The target is RadB from a Candidatus Woesearchaeota archaeon, a DNA repair and recombination protein related to the RecA/RAD51 family of recombinases; the sequence used here may be only one domain of it. All structures and binding outcomes described below were computed, and none was measured, so whether any of these designs really binds is unknown.

Target sequence: MAKTGCNVLDEIIGSYKGLTLIYGEASSGKTTLAKMAAIEYSKQGKVIFLDTENGFNIERLKQLTNDFDNVIKKIILIKVRNFFYQHKAIKEISSVKGVSLIIVDTIGNFYRMNVKKDYVKANAILGKQIMILKDLAKNIPILIINQVYSDLKSGLLNPTGGKIVVNNSDVIIRLEKKPRRLIVEKPFSKDMLFEIKKEGIVKI

The site combined a strand, Ile75 to Lys79, with the loop after it (Val80, Arg81, Asn82) and the helical surfaces on either side. Its greasy patches were formed by Ile58, Phe68, Ile72, Ile75, Leu77, Ile78, Tyr85, Ala89, Ile93 and Val96. Around them lay many positive charges, among them Lys46, Lys62, Lys73, Lys79, Arg81, Lys88 and Lys97, with only a few acidic residues, notably Asp69 and Glu92.

The binder was a minibinder of 81 residues.

Starting design: QRRRRRDDDYSFLLVIEFDPDDDDGDDDDEVELTVEIFVFKGGEILDAITFNFTVSADVTGFLEDILDAAEAFAARLRRRR

This is the structural model for those sequences.
Amino acid sequence: MAKTGCNVLDEIIGSYKGLTLIYGEASSGKTTLAKMAAIEYSKQGKVIFLDTENGFNIERLKQLTNDFDNVIKKIILIKVRNFFYQHKAIKEISSVKGVSLIIVDTIGNFYRMNVKKDYVKANAILGKQIMILKDLAKNIPILIINQVYSDLKSGLLNPTGGKIVVNNSDVIIRLEKKPRRLIVEKPFSKDMLFEIKKEGIVKI
Amino acid sequence: QRRRRRDDDYSFLLVIEFDPDDDDGDDDDEVELTVEIFVFKGGEILDAITFNFTVSADVTGFLEDILDAAEAFAARLRRRR
């Protein structure tokens, strides 16, 4: 049975199931956590990595595993450069056979660029994408990686896309930097401190 | 080519990029794709091969077809090394 690829998370949730939201500030460890999951789930099938920020880093992946050649051949890297092609790519992912994990890194990057231009349209498109992912997540674990924005009135950090993303996620994980803390917010509340090393995210 | 005892030491990364050159998103029935196959040995890139595709926007399932083609091509590269 696959674990999460991260010992810290294994102790809290066991394995990824359904739609998991992972959110936090830049450099909080979000993409490292996603790569650790990709390494683990590559043992069982293809891993689709949808990259919206051109952030997939092969050198970092080499640091995270001693089995790079067997991992990399299972990864399908899909790059999209705008919100409409993100939508098209998400629709096409359902046709791929033998998938053990889907990672969207990030779900909110192009949404953030589009929401100020046309709020209604951006939300409708995001909603459709999230519903497609939620349906797929019935059979394949899916990680949606998300940035935060600061609510100037409250000062709180919220995941980009707001309620559309949060309400449809089965598992919600927040990563903090000061101190580095992994917080499961749904389906229950638990946290643990961690470090980021060359070998990945490790428990303190 | 004889059967290789070891798994060739070669691996491949498939990268599929939705091409933004015609991406205003309003009046085109076609999706342009760039497929790259990166060839690795021992964690180092040895080669990168690029294919360009155009598919009708109303066609579904093209991603699996592209993956099948890329895997078949990668298999030929292993036999030719």
């Amino acid at each position: 049975m696959a674990k999460t690829g991260c010992n810290v998370l294994d102790e809290i949730i066991g394995s990824y199931k359904g739609l998991t939201l992972i959110y936090g500030e830049a450099s909080s460890g979000k993409t490292t956590l996603a790569k650790m999951a990709a390494i683990e789930y590559s043992k069982q099938g293809k891993v689709i990595f949808l990259d919206t920020e051109n952030g997939f880093n092969i050198e970092r992946l080499k640091q995270l595993t001693n089995d790079f050649d067997n991992v990399i051949k299972k990864i399908i890297l899909i790059k999209v450069r705008n919100f409409f092609y993100q939508h098209k790519a998400i629709k096409e992912i359902s046709s791929v056979k033998g998938v053990s994990l889907i990672i969207v890194d990030t779900i909110g990057n192009f949404y953030r660029m589009n929401v100020k231009k046309d709020y209604v349209k951006a939300n409708a498109i995001l909603g459709k994408q999230i519903m497609i992912l939620k349906d797929l997540a019935k059979n394949i674990p899916i990680l949606i990686i998300n940035q935060v924005y600061s609510d100037l009135k409250s000062g709180l950090l919220n995941p980009t896309g707001g309620k559309i993303v949060v309400n449809n996620s089965d598992v919600i994980i927040r990563l903090e930097k000061k101190p580095r803390r992994l917080i499961v917010e749904k389906p229950f509340s638990k946290d643990m401190l961690f470090e980021i090393k060359k070998e990945g995210i490790v428990k303190i | 080519q004889r059967r290789r005892r070891r798994d060739d030491d070669y691996s491949f990364l498939l990268v599929i990029e939705f091409d933004p050159d015609d991406d205003d998103g309003d009046d085109d029935d076609e999706v342009e794709l760039t497929v790259e196959i990166f060839v690795f040995k021992g964690g180092e890139i040895l080669d990168a091969i690029t294919f360009n595709f155009t598919v009708s926007a109303d066609v579904t399932g093209f991603l699996e077809d592209i993956l099948d083609a890329a895997e078949a091509f990668a298999a030929r590269l292993r036999r030719r090394r």

Its first strand, around Ser11 to Phe18, paired backbone to backbone with the target strand at Leu77 and Lys79. Its helix, from Phe62 to Glu71, lay against Lys88, Glu92, Val96 and Lys97. This design served as the first reference, and a variant replaced it only when predicted to be better.

The first variant carried p.Glu71Gln, on the binder's helix. The substitution was predicted to be neutral, and the reference stayed as it was. Glu71 had formed a salt bridge with the target's Lys46, while the uncharged Gln71 made only slight contact with it. The modest effect suggests that this single charge pair contributed little to predicted binding.

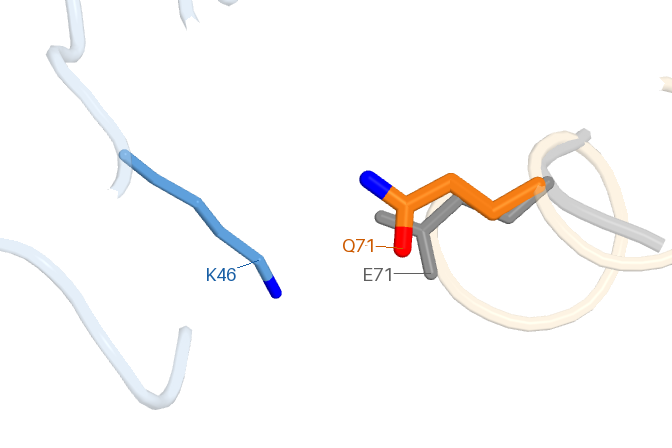
Close-up of p.Glu71Gln, with Lys46 of the target. These views use one predicted model apiece and draw its polar contacts as dashes; the text counts only contacts that most of the models share.

The next variant carried p.Ala57Asp, in a binder loop. It was predicted to be tolerated, with binding essentially unchanged, and the reference was kept. The backbone of Ala57 had hydrogen bonded to the target's Lys88; Asp57 formed a salt bridge with that same lysine instead. One polar contact probably compensated for the other.

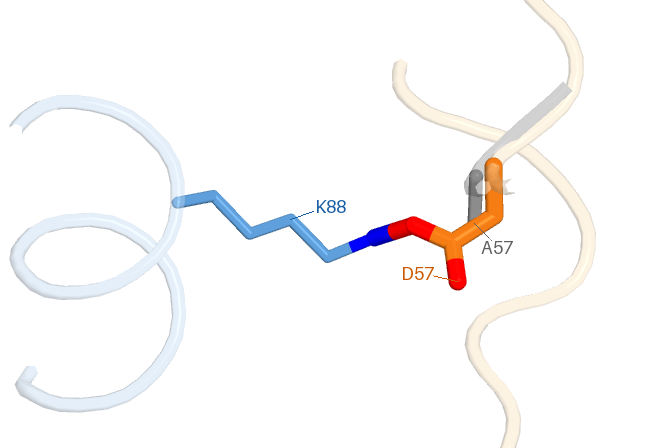
Close-up of p.Ala57Asp, with Lys88 of the target.

A variant with p.Pro20Asn followed, in the loop after the binder's first strand. It was predicted to be beneficial and became the new reference. Pro20 had packed against the target's Arg81. Asn20 instead hydrogen bonded to Tyr85 and packed against it, while its backbone hydrogen bonded to Asn82. Nearby, the binder's Asp21 gained a salt bridge with Arg81. A likely reason is that asparagine has a polar side chain able to hydrogen bond, which proline lacks.

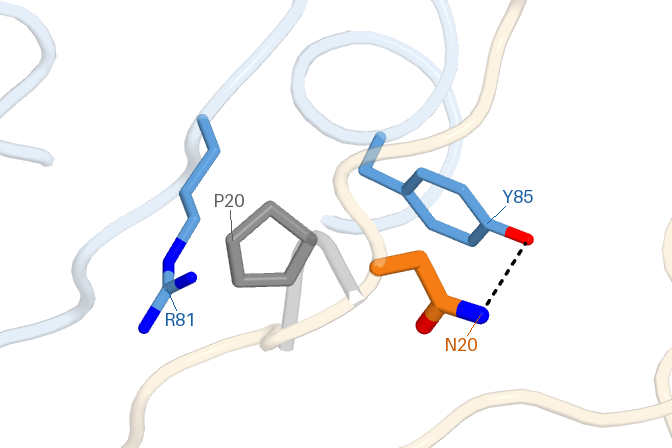
Close-up of p.Pro20Asn, with Arg81 and Tyr85 of the target.

Against this reference, p.Glu17Lys/p.Asp21Gly/p.Phe62Asn was tried. The variant was expected to be a much weaker binder and was set aside. Lys17 still packed against the target's Lys79 but lost the salt bridge Glu17 had made with Arg81. Gly21 gave up another salt bridge with Arg81, keeping a backbone hydrogen bond to it. Asn62 kept its backbone hydrogen bond to Glu92 but not the packing of the phenylalanine ring. Losing two negative charges beside Arg81 may have hurt, but the three effects cannot be separated here.

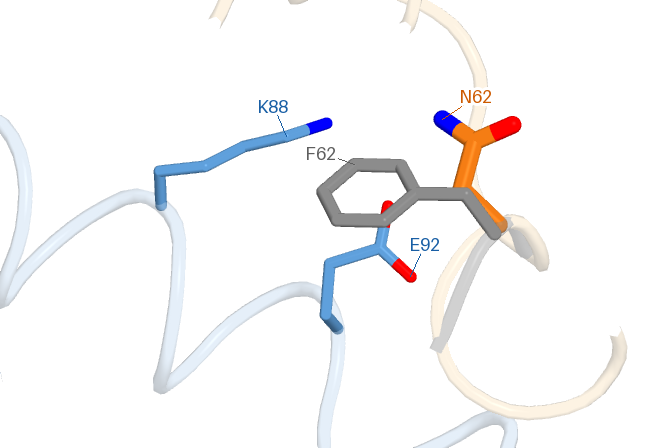
Close-up of p.Phe62Asn, with Lys88 and Glu92 of the target.

The variant p.Leu13Phe/p.Glu30Ala/p.Phe62Ser came next. Predicted binding was reduced, so the reference held. Phe13, on the first strand, packed against Phe56 and Leu77 as well as the Ile58, Ile72 and Ile75 already touched by Leu13. Glu30 had made only slight contact with Tyr85, and Ala30 made no steady contact. Ser62 retained the backbone hydrogen bond to Glu92 but lost the packing. The added contacts at position 13 evidently did not offset the rest, and the loss of an aromatic side chain at position 62 is one plausible cause.

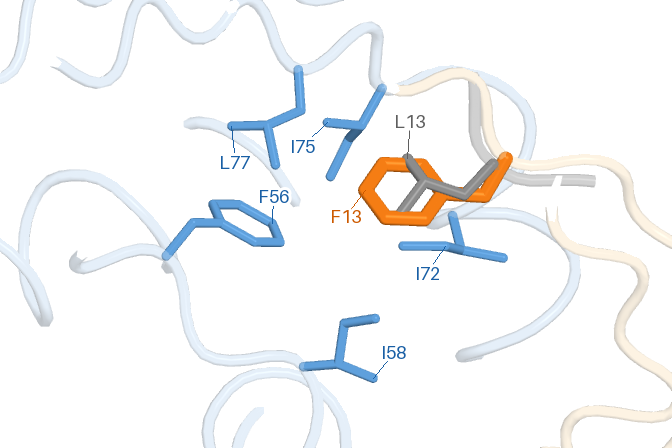
Close-up of p.Leu13Phe, with Phe56, Ile58, Ile72, Ile75 and Leu77 of the target.

Position 62 was then tested alone, with p.Phe62Lys. This single substitution was predicted to be severely damaging, and the reference did not change. Lys62 kept the backbone hydrogen bond to the target's Glu92, yet it no longer packed there, and no salt bridge with that glutamate appeared. Elsewhere, Asn20 lost its hydrogen bonds to Asn82 and Tyr85. The result suggests that the bulky, nonpolar ring of Phe62 mattered, and that the backbone bond could not stand in for it.

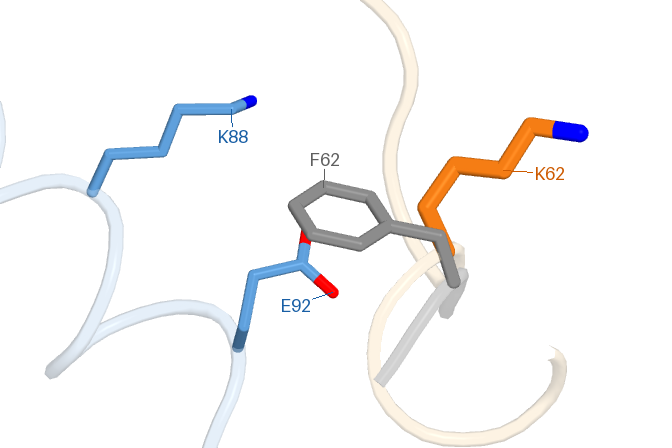
Close-up of p.Phe62Lys, with Lys88 and Glu92 of the target.

Three positions changed together in p.Ser11Asn/p.Phe18Trp/p.Glu44Leu. The variant was predicted to be strongly deleterious, leaving the reference in place. Asn11 still packed against the target's Asp69 but lost the hydrogen bond made by Ser11. Trp18 kept its strand pairing with Lys79 and its packing on Ile78, Tyr85 and Ala89, but not on Val80. Leu44 could not form the salt bridge that Glu44 had made with Lys62. The larger tryptophan may have fitted poorly, though the combination does not show which change cost most.

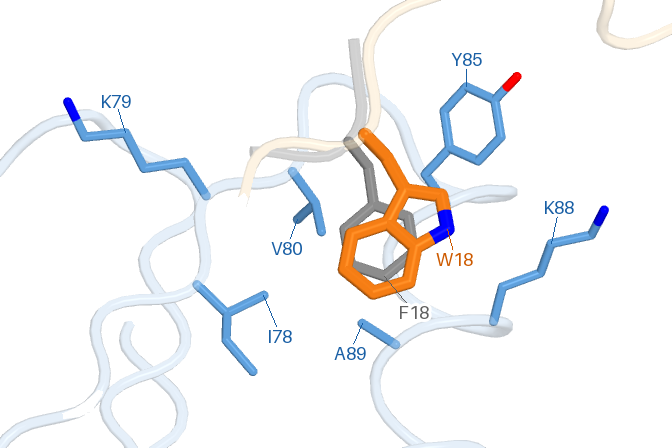
Close-up of p.Phe18Trp, with Ile78, Lys79, Val80, Tyr85, Lys88 and Ala89 of the target.

Next, p.Glu64Arg reversed a charge on the binder's helix. It was predicted to be tolerated, with no real gain, and the reference stood. Glu64 had packed on the target's Val96 and Lys97 and hydrogen bonded to the backbone of Lys97; Arg64 packed on Ser95 instead. The new contact may have made up for those lost.

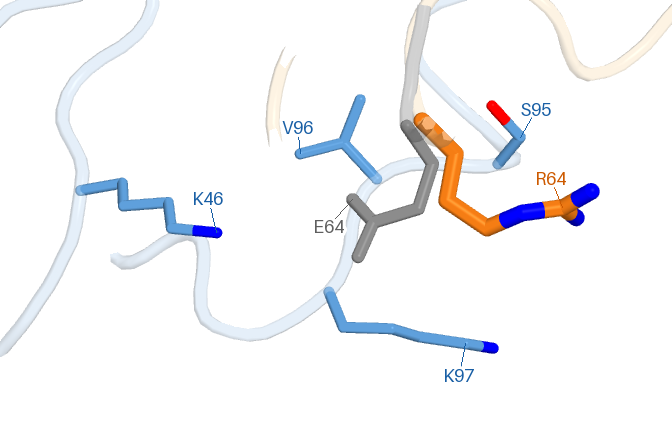
Close-up of p.Glu64Arg, with Lys46, Ser95, Val96 and Lys97 of the target.

The variant p.Arg4Lys/p.Phe12Asn/p.Leu14Gln was predicted to be deleterious, and it was not carried forward. Residue 4 had no steady target contact before or after. Asn12, like Phe12, only grazed Ile72 and Lys73, and Gln14 kept the backbone pairing with Leu77. Losses appeared instead on the helix, where Leu63 no longer packed on Ile78 and Ile93 and Glu71 lost its salt bridge with Lys46. The contacts at the substituted positions therefore do not explain the result.

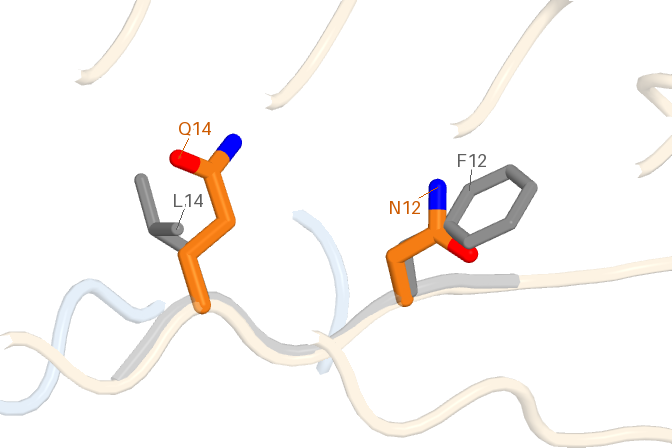
Close-up of p.Phe12Asn and p.Leu14Gln on the binder's first strand.

Position 64 was revisited with p.Glu64Lys. Predicted binding was again about unchanged, and the reference remained. Like arginine, Lys64 packed on the target's Ser95 and gave up the contacts with Val96 and Lys97. Two positively charged residues thus behaved alike, suggesting that a negative charge was not essential here.

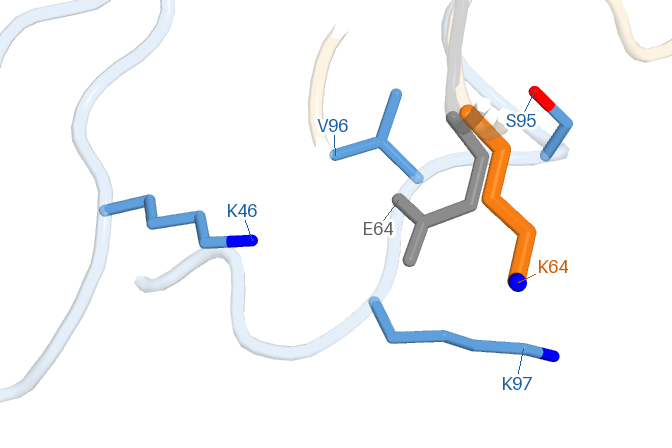
Close-up of p.Glu64Lys, with Lys46, Ser95, Val96 and Lys97 of the target.

In p.Glu17Leu/p.Asp23Leu/p.Glu30Lys, three acidic residues were replaced. This variant was expected to be a weaker binder, and the reference was retained. Leu17 still packed on the target's Lys79 but lost the salt bridge with Arg81. Leu23 no longer packed on Asn82 and only grazed Tyr85, which Lys30 also touched lightly, as Glu30 had. Removing negative charge near a positively charged surface is a reasonable explanation, although no single substitution can be blamed.

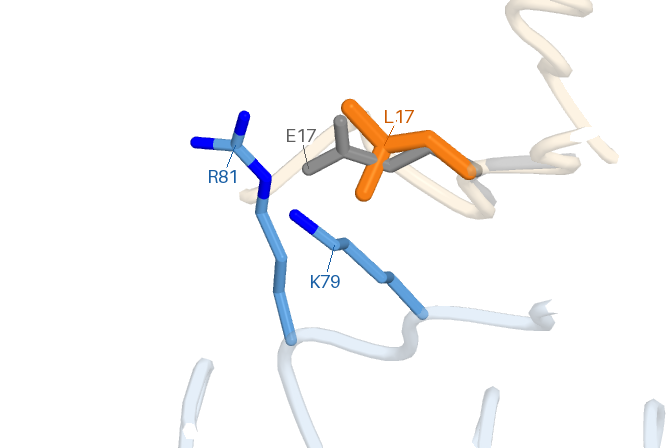
Close-up of p.Glu17Leu, with Lys79 and Arg81 of the target.

The variant p.Phe18Tyr/p.Ala57Val/p.Leu63Gln was predicted to be highly damaging and was rejected. Tyr18 kept every contact of Phe18 and added packing on Lys88, and Val57 kept the backbone hydrogen bond to Lys88. Gln63, however, packed only on Glu92, whereas Leu63 had also reached Ile78, Ile93 and Val96 and hydrogen bonded to Glu92 through its backbone. Placing a polar side chain against this greasy patch probably contributed.

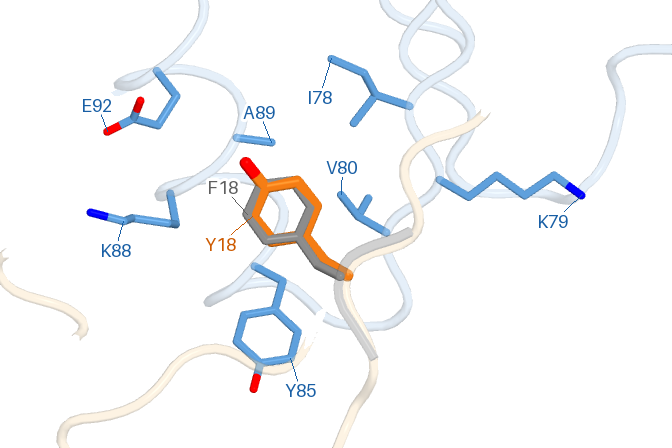
Close-up of p.Phe18Tyr, with Ile78, Lys79, Val80, Tyr85, Lys88, Ala89 and Glu92 of the target.

Tyrosine appeared at position 18 again in p.Phe18Tyr/p.Glu64Trp/p.Leu67Trp. Predicted binding was reduced, and the reference stayed. Tyr18 preserved the contacts of Phe18. Trp64 packed on Val96 and Lys97 but lost the hydrogen bond to the Lys97 backbone. Trp67 kept Ile76, lost Val96 and spread over Lys46, Lys73 and Lys74. The two bulky helix residues may have disturbed the fit, since Ala57 also lost its hydrogen bond to Lys88.

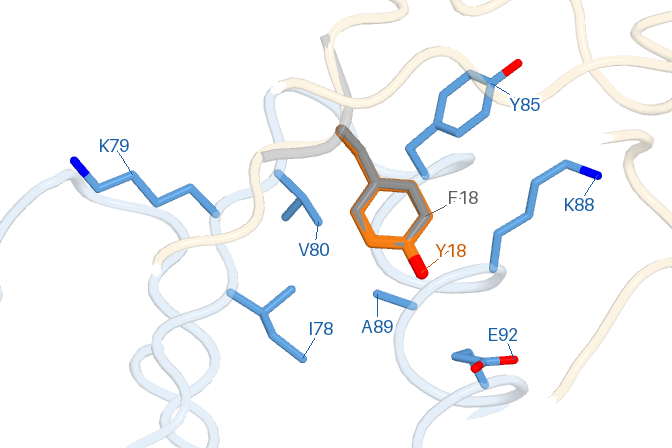
Close-up of p.Phe18Tyr, with Ile78, Lys79, Val80, Tyr85, Lys88, Ala89 and Glu92 of the target.

The variant p.Tyr10Phe/p.Phe12Tyr/p.Asp19Leu was predicted to be advantageous and became the new reference. Residue 10 had no steady target contact in either form. Tyr12 packed on Lys73 and paired with it through the backbone, where Phe12 had made only slight contact. Leu19 exchanged the salt bridge of Asp19 with Arg81 for a backbone hydrogen bond to the same residue. The firmer contact at Lys73 may have helped, but the three substitutions were never separated.

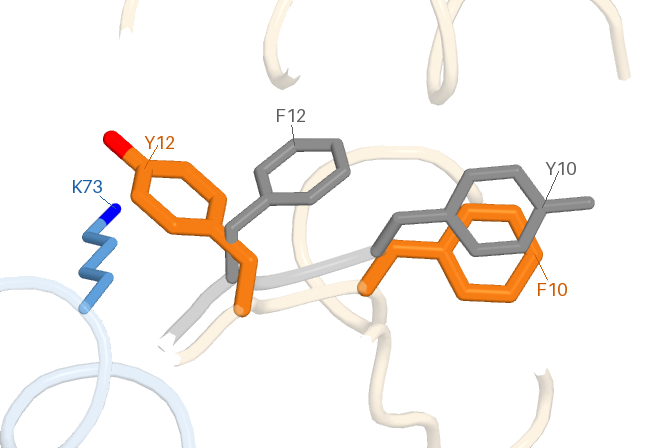
Close-up of p.Tyr10Phe and p.Phe12Tyr, with Lys73 of the target.

Against the updated reference, p.Leu14Phe was predicted to be neutral, so nothing was carried forward. Phe14 kept the backbone pairing with the target's Leu77, as Leu14 had. Tyr12 lost its contacts with Lys73, yet predicted binding held, which casts some doubt on how much those contacts mattered.

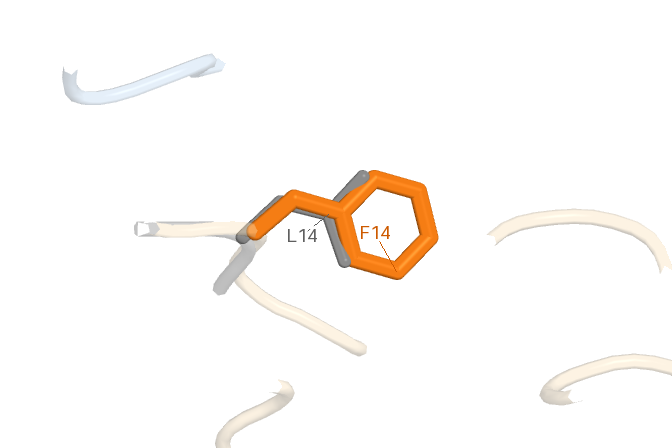
Close-up of p.Leu14Phe on the binder's first strand.

The variant p.Leu13Gln/p.Glu44Thr/p.Glu64Gln was also predicted to be tolerated, and the reference was unchanged. Gln13 packed only on Ile72, losing Ile58 and Ile75. Thr44 gave up the salt bridge with Lys62. Gln64 kept the hydrogen bond to the backbone of Lys97 but not the packing. These losses would suggest a weaker design, and the contacts do not explain why none was predicted.

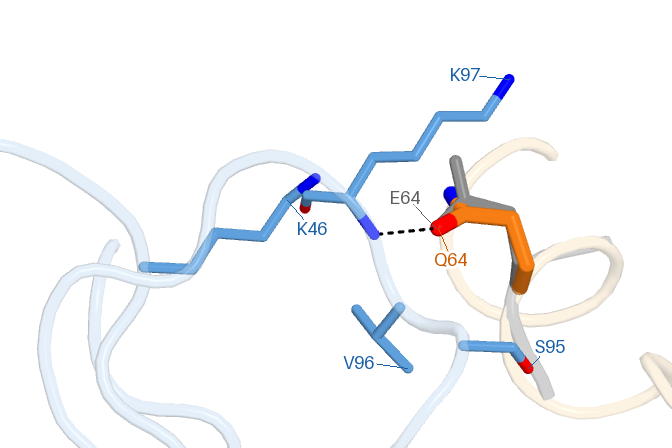
Close-up of p.Glu64Gln, with Lys46, Ser95, Val96 and Lys97 of the target.

With p.Leu13Phe/p.Asp28Gln/p.Leu63Phe, predicted binding was reduced, and the reference was kept. Phe13 again added Phe56 and Leu77 to its neighbors, and Phe63 added Ile78. Gln28 packed on Tyr85 but lost the hydrogen bond of Asp28, and Asn20 lost its own bond to Tyr85. Larger aromatic side chains may have been hard to accommodate, as extra contacts brought no predicted benefit.

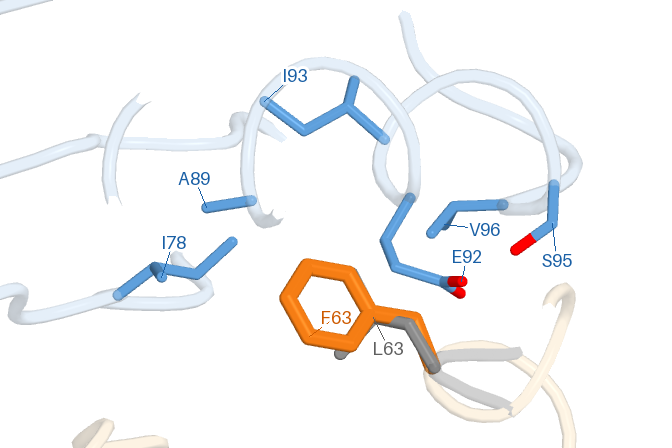
Close-up of p.Leu63Phe, with Ile78, Ala89, Glu92, Ile93, Ser95 and Val96 of the target.

The variant p.Glu17Trp/p.Leu19Tyr/p.Thr60Asp was predicted to be deleterious, and the reference stood. Trp17 packed on Lys79 but lost the salt bridge with Arg81. Tyr19 only grazed Arg81 and Tyr85, without the backbone hydrogen bond of Leu19. Asp60 sat close to the target's Glu92, where like charges would be expected to repel. Any of these changes could have contributed.

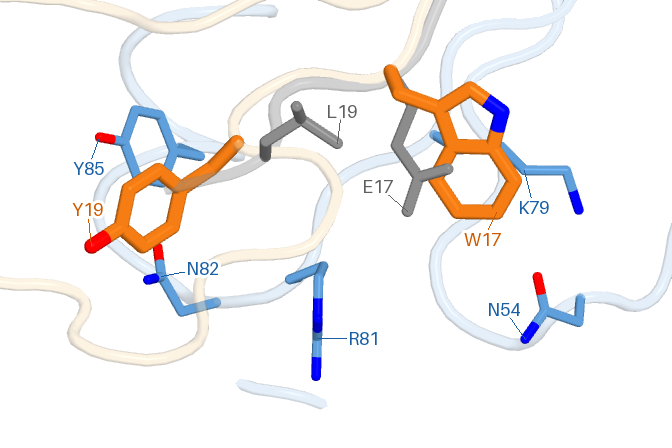
Close-up of p.Glu17Trp and p.Leu19Tyr, with Asn54, Lys79, Arg81, Asn82 and Tyr85 of the target.

The best design overall was therefore the reference carrying p.Tyr10Phe/p.Phe12Tyr/p.Asp19Leu/p.Pro20Asn relative to the start, and it was predicted to be a better binder than the starting design.

Final design: QRRRRRDDDFSYLLVIEFLNDDDDGDDDDEVELTVEIFVFKGGEILDAITFNFTVSADVTGFLEDILDAAEAFAARLRRRR

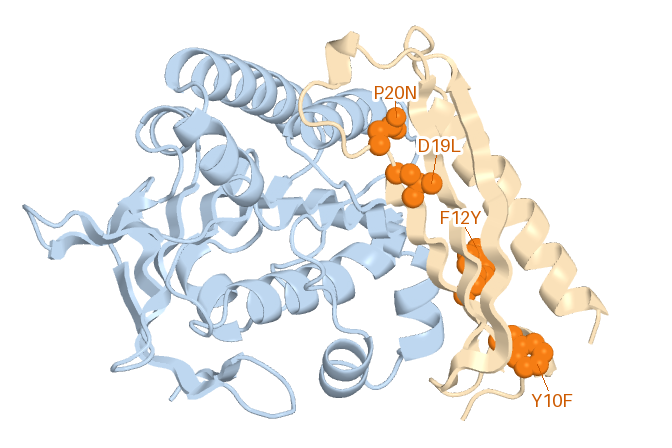
The whole final complex, with the target in pale blue, the binder in pale orange and the side chains that differ from the start as orange spheres.

Taken together, the predictions favor a binder that pairs its first strand with the target's Leu77 and Lys79 and sets a nonpolar helix face against Lys88, Glu92, Ile93 and Val96. The clearest requirement was at position 62, where phenylalanine was favored: lysine alone was strongly damaging, and asparagine and serine appeared only in weakened combinations. Phe18 and Leu63 also seem best kept, since every variant that changed them was predicted to be worse, though always alongside other substitutions.

In the loop facing Arg81, Asn82 and Tyr85, asparagine at position 20 was favored over proline, the one gain traced to a single substitution. An acidic residue at position 17 suits Arg81; lysine, leucine and tryptophan there all lost the salt bridge, each in a weakened combination. Not every charge pair mattered equally, however. Glu71 could become glutamine, and Glu64 could become arginine or lysine, with little predicted effect. Position 14 tolerated phenylalanine, and position 57 tolerated aspartate. Tyr12 and Leu19 belonged to a successful combination, but their separate contributions remain unknown.

What the predictions advise against is replacing the helix's nonpolar anchors with polar side chains, removing acidic residues near Arg81, and assuming that a larger side chain is better because it touches more. Phe13 gained contacts in two variants, and both were predicted to be weaker.